Antibody mutations against ribosomal RNA large subunit methyltransferase H

The target, from Zymomonas mobilis subsp. mobilis: MKIHIIARGRIGRSPEGELVERYMKRLSWPYRITELPDRASNAPLPPAPPHSITVAMDEKGKTWRSMEFAQKIGNWQDEGRSEIRFLIGAADGLREEERAAADMYFAFGAATWPHMLARAMLAEQLWRASAILSGHPYHREG

The starting antibody Fv: VH: QVQLVQSGAEVKKPGSSVKVSCKASGGTLVDQPVHWVRQAPGQGLEWIGRILAAKDETNYNQKFKGRATITADKSTSTAYMELSSLRSEDTAVYYCARVLSSLLGAMAYWGQGTLVTVSS VL: QIQLTQSPSSLSASVGDRVTITCSASSSVFLFYWYQQKPGKAPKAWIYYASSLVSGVPSRFSGSGSGTDYTLTISSLQPEDFATYYCQQISSDYVTFGGGTKVEIK

Modelled complex:
């Protein structure tokens, strides 16, 4: 099973970008990050592979508990899903066509977050799910 | 379904070593942890350690650190546990167990167990 | 290291009885599980995440608890439930098992 983060906007060598790299390197799954331009009309989403799941990160999505997130990923892994895709919009959020492509919608609680910080938060939650599902003992940095 | 088949029973002398194998069929041991757990006669379960072969990552119960070595061969889907400097109290059934992600890391698949008897 | 103390170590009960097994941790645990083991067999995963039943486990079983105190309950004991039950935790101190609780026929 592969993790694919598809995000609009370049994160660069920002503090958020360093956090994303640090957490994603620790995953037990292979991963890929695709950065698209901020304007949806200029770069369509990559086509979804067969047997993939697409999750939209949307402030109006379901509230995200870490164990519920881990449970969903664990179910997808055991179902034999090839790839789990996470969509993160630009500063003005996801486009309607991007929302329509998603199989489900998640939010990091009720608060609105800067989209670059949301990318780092997703990476941390993915690492946490990886640790939960592998029975990995937590270290203080995680 | 995943099945774990372990190597056969062994009789060992004190001070020697034993290496128990655990082979997966109908699945893989690469991207999910494999645990080793032992049970002395009439006693409870005791965790020895685990390996995540995809990350080449091992963790051990401190009690066994320095005596237990857990390895895996990804090409054959086989995990190994070697215990050195054997003593009579190491007489136990040794199990391998693989976790299931949909059960949040519960040890869902168990080998049949390997009896290791340490006697002079 | 986190110690898991199961209570009681053994009990005798009749078919139809309500049975309660407790497991206390020396400090808060991260993930918590219950296993059933019958003589001569490998353990079976029974309850995961403290309260979720593994598929095929009868609904007469339930798990509860958080932090340091966990409970497995059998609402109406059946003949096939006579076994040894182990709690298990995962935390920063790795994996530990409780000492087991043997449920026997009265």
């Amino acid at each position: 099973m592969k993790i694919h983060i598809i995000a609009r906007g370049r994160i660069g060598r920002s503090p958020e970008g360093e956090l994303v790299e640090r957490y994603m390197k620790r995953l037990s799954w292979p991963y890929r990050i695709t950065e698209l331009p901020d304007r949806a009309s200029n770069a369509p989403l990559p086509p979804a592979p067969p047997h993939s799941i697409t999750v939209a990160m949307d402030e109006k999505g379901k509230t995200w508990r870490s164990m519920e997130f881990a449970q969903k990923i664990g179910n997808w892994q055991d179902e034999g899903r090839s790839e789990i895709r996470f969509l993160i919009g630009a500063a003005d959020g996801l486009r309607e066509e991007e929302r329509a492509a998603a199989d489900m919608y998640f939010a990091f609680g009720a608060a609105t977050w800067p989209h670059m910080l949301a990318r780092a938060m997703l990476a941390e939650q993915l690492w946490r799910a990886s640790a939960i599902l592998s029975g990995h003992p937590y270290h203080r940095e995680g | 379904q995943v099945q774990l088949v372990q190597s056969g029973a062994e009789v060992k002398k004190p001070g020697s070593s034993v290496k128990v194998s655990c082979k997966a069929s109908g699945g893989t041991l690469v991207d999910q942890p494999v645990h080793w757990v032992r049970q002395a006669p009439g006693q409870g379960l005791e965790w020895i350690g685990r390996i995540l072969a995809a990350k080449d990552e091992t963790n051990y119960n401190q009690k066994f650190k320095g005596r237990a070595t857990i390895t895996a061969d990804k090409s054959t889907s086989t995990a190994y546990m070697e215990l050195s400097s054997l003593r009579s109290e190491d007489t136990a059934v040794y199990y391998c167990a693989r976790v299931l992600s949909s059960l949040l890391g519960a040890m869902a698949y168990w080998g049949q167990g390997t009896l290791v008897t340490v006697s002079s | 290291q986190i110690q898991l103390t199961q209570s009681p170590s053994s009990l005798s009960a009749s078919v139809g009885d309500r049975v309660t097994i407790t497991c206390s941790a020396s400090s808060s645990v991260f993930l918590f599980y219950w296993y059933q083991q019958k003589p001569g067999k490998a353990p079976k995963a029974w309850i995961y995440y403290a309260s979720s039943l593994v598929s095929g486990v009868p609904s007469r079983f339930s798990g509860s608890g958080s932090g340091t105190d966990y409970t497995l309950t059998i609402s109406s004991l059946q003949p096939e439930d006579f076994a040894t039950y182990y709690c298990q935790q995962i935390s920063s101190d790795y994996v530990t098992f409780g000492g087991g609780t043997k449920v026997e026929i009265k």

The site on this methyltransferase combines a helical surface (M67, A70, Q71, G74, N75, Q77, D78 and I132 to S134) with loops that include L27 to W29 and G135 to P137. Antibody residues always carry VH or VL, and all others belong to the target. Numbering is sequential along each chain. All structures and binding effects described here are computed predictions, not experimental measurements. Each trial is compared with its parent, the best design up to that point.

In the starting design, VH L100 rests against target D78, and VL Y49 against M67. In which direction does VH L100E/VL Y49W shift affinity? Sharply downward, by prediction, and no reliable binding arrangement emerges. Glutamate beside D78 may cause charge repulsion, and tryptophan may crowd M67, but their effects cannot be separated.

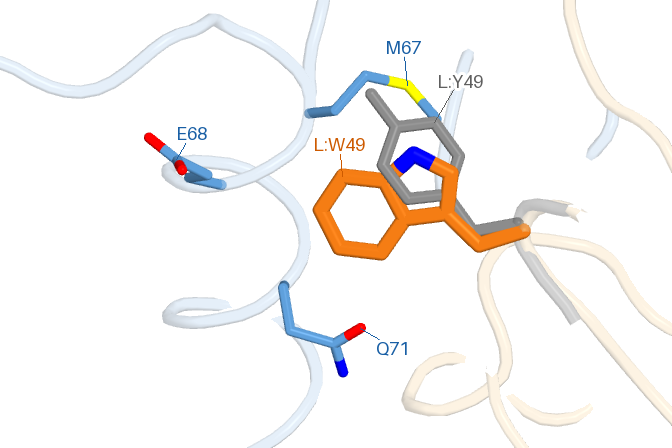
VL Y49W near target M67, E68 and Q71, with the old side chain gray, the new one orange and target residues blue. These views use one predicted model apiece and draw its polar contacts as dashes; the description keeps to bonds found in a majority of the models.

VL F30 lies against target I132 and Y138, while VL Y49 meets M67. Does VL F30N/Y49F make a better or a worse binder? A far worse one is predicted, with no dependable placement on the target. The pair removes an aromatic ring and a hydroxyl, but there are no new contacts to show which loss matters.

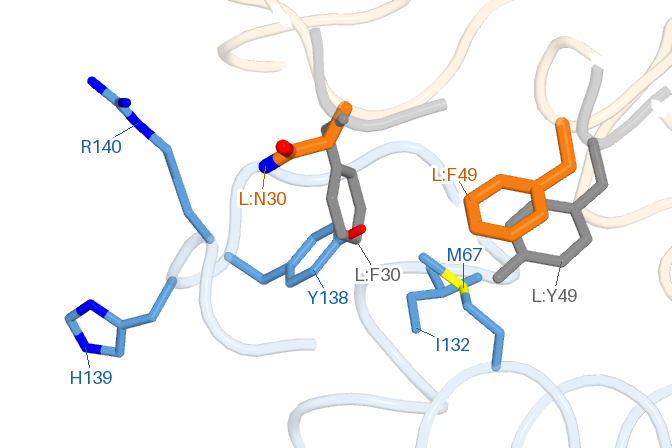
VL F30N/Y49F with target M67, I132 and Y138.

VH K55 hydrogen-bonds to the backbone of target L27 and touches S28. VH S102 touches N75 and bonds to Q71 and D78. Will VH K55W/S102Y let the antibody engage more strongly? No, predicted binding is much weaker, and the bound geometry is uncertain. Both mutations put bulky rings in place of hydrogen-bonding side chains, so either could spoil the fit.

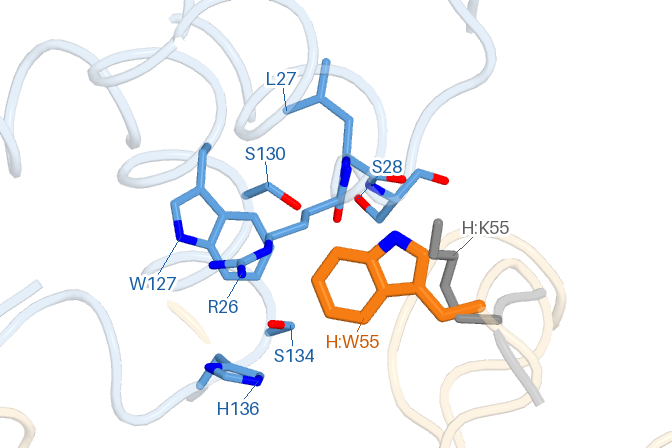
VH K55W with target L27, S28, W127 and H136.

VH S101 sits against target G74, Q77 and L133, bonding to Q77 and, through its own backbone, to D78. VH L104 touches A70 and Q71. Is VH S101V/L104Y positive, negative or null for affinity? Strongly negative, by prediction, with no trustworthy pose. Valine branches close to the backbone and tyrosine needs more room than leucine, so either may sit badly against the helix.

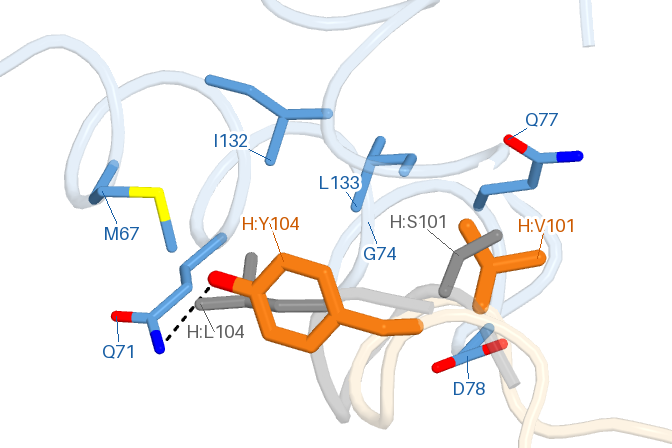
VH S101V/L104Y with target Q71, G74, Q77, D78 and L133.

VH S101T changes only that serine beside target G74, Q77 and L133. If built, would it beat the parent? Probably not; it is predicted to fall far short, and no convincing complex forms. Threonine keeps a hydroxyl, so the likely trouble is its extra methyl on the beta carbon, right next to the backbone.

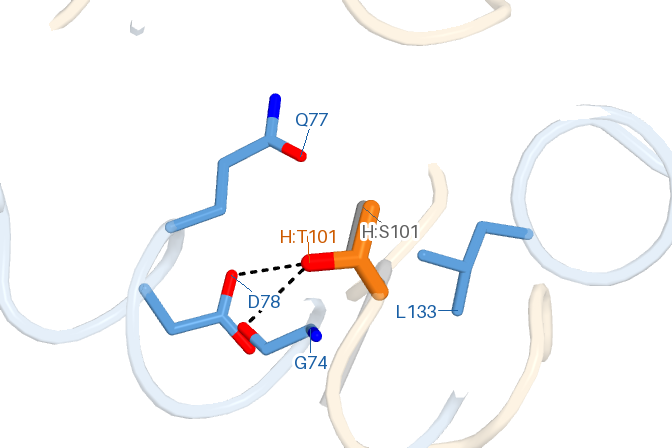
VH S101T with target G74, Q77, D78 and L133.

The parent is still the starting design, where VH Q32 only grazes target Q77 and D78. Is VH Q32Y a gain, a loss or a wash? A predicted gain, and this variant becomes the parent. The tyrosine lies against Q77 and hydrogen-bonds both to that residue's backbone and to D78. Its long, rigid side chain probably holds a polar group where flexible glutamine does not settle.

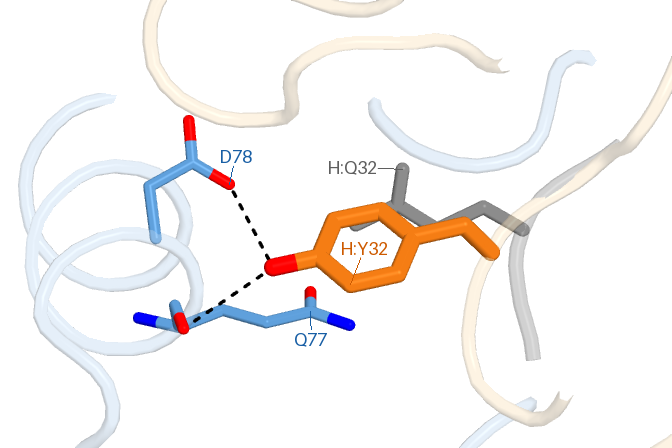
VH Q32Y with target Q77 and D78.

VH P33 contacts target S134, and VH L104 contacts A70 and Q71. Which way does VH P33T/L104I move affinity? Neither way; predicted affinity is about unchanged, and the parent stays. The threonine only brushes S134, while the isoleucine meets M67 and Q71. Exchanging one aliphatic side chain for another seems to preserve comparable packing.

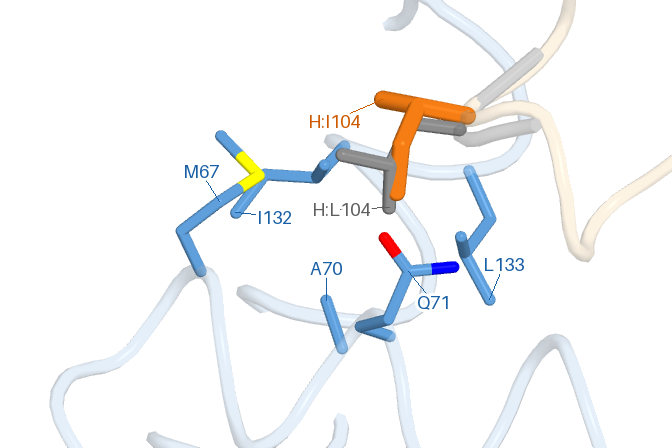
VH L104I with target M67, A70 and Q71.

VH S101 bonds to target Q77 and D78, and VL Y49 leans on M67. Is the binder better or worse with VH S101N/VL Y49R? Neither; it is predicted to stay comparable and is not carried forward. Asparagine, which has no beta branch, keeps both bonds and touches G74 and L133, while arginine still reaches M67. These retained contacts may explain the tolerance, although VH K55 loses its bond to L27 and VL D93 its contact with P137.

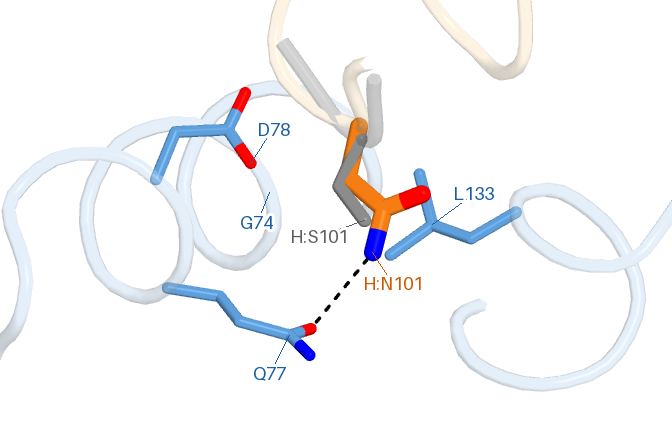
VH S101N with target G74, Q77, D78 and L133.

VH S102 bonds to target Q71 and D78, and VL L31 touches I132. Will VH S102T/VL L31R strengthen engagement? No, binding is expected to be far weaker, and the antibody has no well-defined position. An added methyl may disturb the serine's bonding geometry, or a charge may be unwelcome beside nonpolar I132. The trial isolates neither.

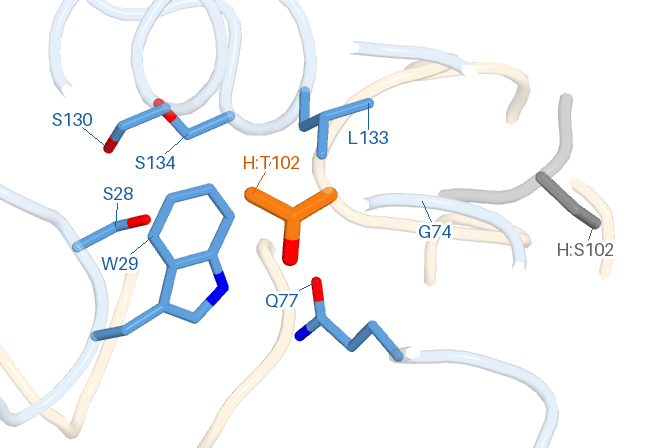
VH S102T, with the variant overlaid on the parent's pose, shown with target residues including G74, Q77, L133 and S134.

VH S102 uses its backbone to bond to target Q71 and D78, and its hydroxyl to bond to D78 as well. Does VH S102D alone rate as positive, negative or null? Heavily negative for predicted affinity, leaving no credible pose. Aspartate replaces a hydrogen-bond donor with a negative charge facing another. Since the tyrosine and threonine variants also fare badly, albeit in pairs, serine's small size probably matters too.

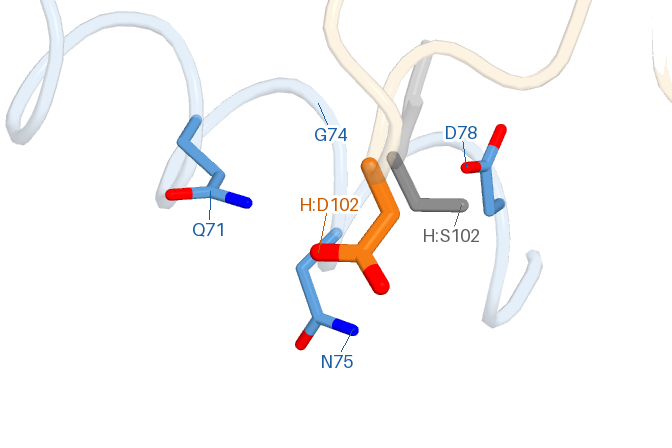
VH S102D with target Q71, G74, N75 and D78.

VH P33 touches target S134, and VL D93 touches P137. Would a VH P33F/VL D93G variant outdo the parent? Yes, according to the prediction, and it becomes the new parent. Phenylalanine keeps the S134 contact, while VL G93 and VL S92 both form backbone-to-backbone hydrogen bonds with G135. VH R50 gains a bond to the S134 backbone, and VH L104 loses touch with A70. Glycine's flexibility may let its loop settle against the target, though either mutation could supply the benefit.

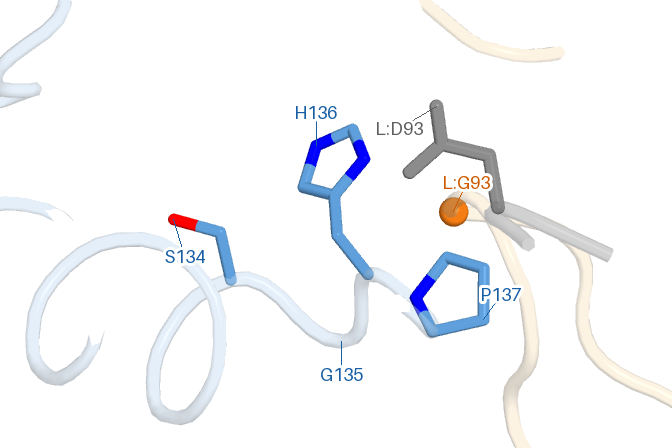
VL D93G with target S134, G135, H136 and P137.

VH D31 bonds through its backbone to target Q77. Is VH D31N a gain, a loss or a wash? A predicted wash, so the parent is kept. Asparagine makes the same bond, as seems reasonable for a contact that does not use the side chain.

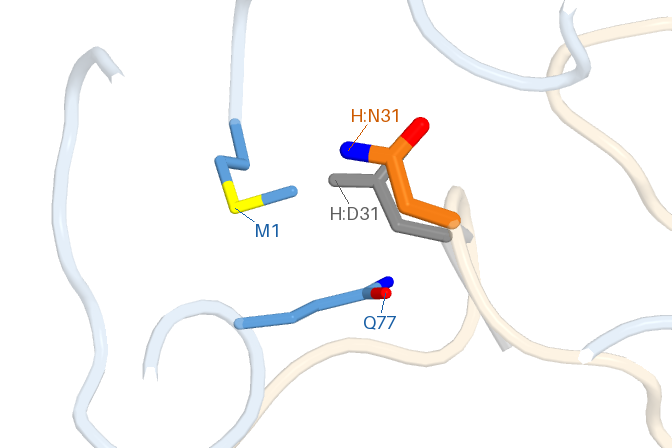
VH D31N with target M1 and Q77.

VH S101 now touches target G74 and Q77 and bonds to Q77 and D78, while VL F30 lies against M67 and H139. In which direction does VH S101Y/VL F30E shift affinity? Upward, by prediction, and both mutations are carried forward. Tyrosine gives up the Q77 bond but covers G74, Q77 and L133 and keeps the backbone bond to D78. The glutamate only skims M67 and R140, and VH Y32 no longer packs against Q77. The added ring may more than repay these losses, but it is not tested alone.

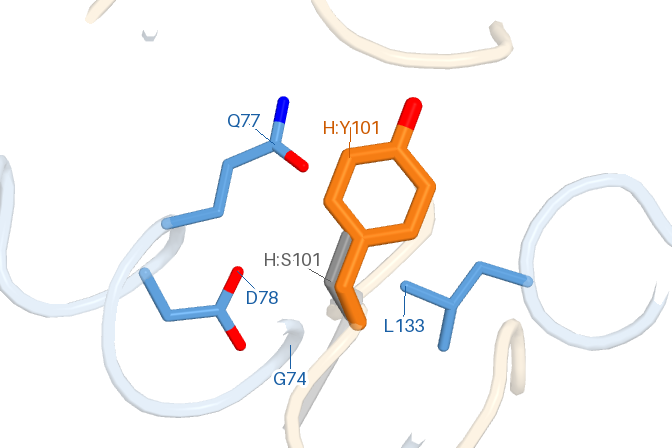
VH S101Y with target G74, Q77, D78 and L133.

VH F33 rests on target S134, and VL Y49 on M67. Does VH F33H/VL Y49V give a better or a worse binder? Neither; modelled binding is comparable, and the parent stands. Histidine keeps the S134 contact, valine makes no lasting contact, and VH R50 loses its bond to H136. The contact between VL Y49 and M67 therefore seems dispensable here.

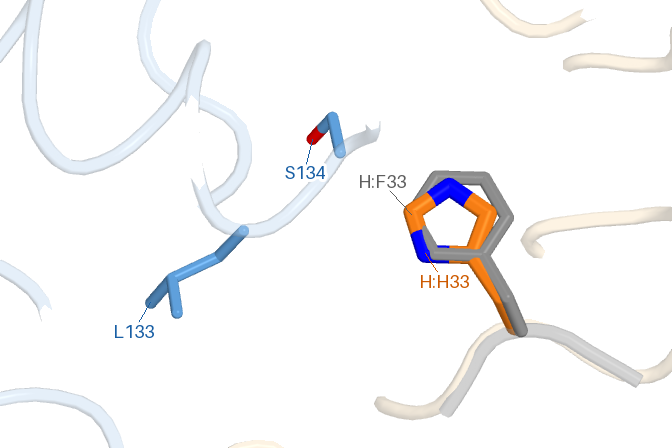
VH F33H with target L133 and S134.

VH F33 meets target S134, and VL S92 pairs backbone to backbone with G135. Will VH F33P/VL S92P make the antibody bind more strongly? No, much less strongly by prediction, so neither mutation is kept. VH P33 scarcely reaches S134, while VL P92 touches P137 in place of the G135 bond. VL G93 also loses its G135 bond and VH Y32 its bond to the Q77 backbone, although VL E30 gains contact with M67. Earlier parents carry VH P33, which casts suspicion on proline stiffening the VL loop, but both changes may contribute.

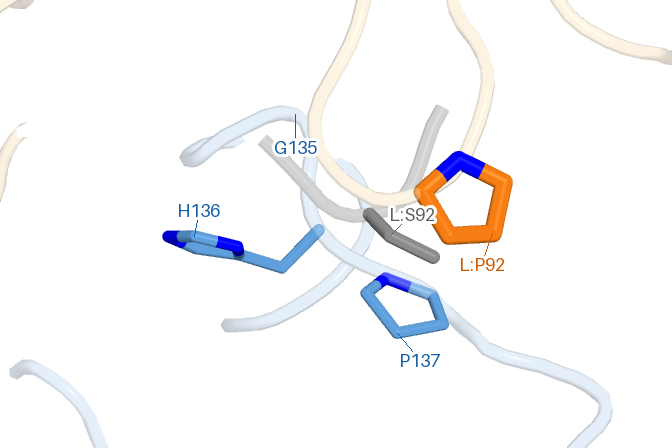
VL S92P with target G135, H136 and P137.

The best design overall carries VH Q32Y/P33F/S101Y and VL F30E/D93G. It is predicted to bind far better than the start, through a well-defined interface.

Its sequence is: VH: QVQLVQSGAEVKKPGSSVKVSCKASGGTLVDYFVHWVRQAPGQGLEWIGRILAAKDETNYNQKFKGRATITADKSTSTAYMELSSLRSEDTAVYYCARVLYSLLGAMAYWGQGTLVTVSS VL: QIQLTQSPSSLSASVGDRVTITCSASSSVELFYWYQQKPGKAPKAWIYYASSLVSGVPSRFSGSGSGTDYTLTISSLQPEDFATYYCQQISSGYVTFGGGTKVEIK

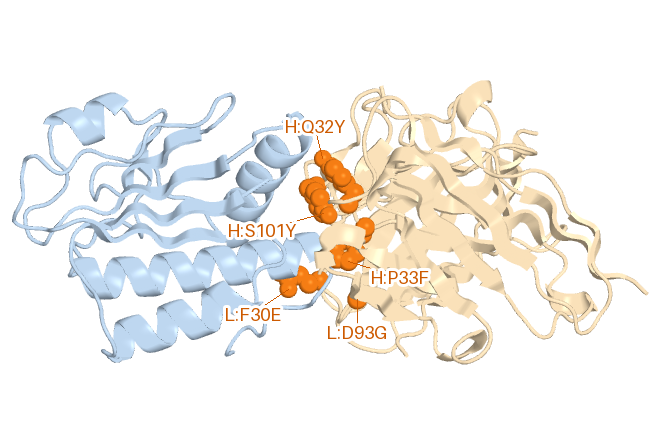
The whole final complex, with the target pale blue, the antibody pale orange and side chains that differ from the start as orange spheres.

Against this target, the predictions favor hydrogen bonds and close packing along the helix from Q71 to D78. That means tyrosine at VH 32 to reach Q77 and D78, a small serine donor at VH 102, and a side chain without a beta branch at VH 101, where the best design has tyrosine. Aliphatic residues at VH 100, VH 104 and VL 31 supply the surrounding packing, although none is tested alone.

Around target S134 to H136, the predictions favor an aromatic ring at VH 33 together with glycine at VL 93, a combination in which the VL 92 and VL 93 backbones bond to G135 and VH R50 bonds to S134 and H136. VH 31 and VL 49 look more permissive. The predictions argue against beta branching at VH 101, acidic side chains facing D78 and, less certainly, extra bulk at VH 102 or proline at VL 92.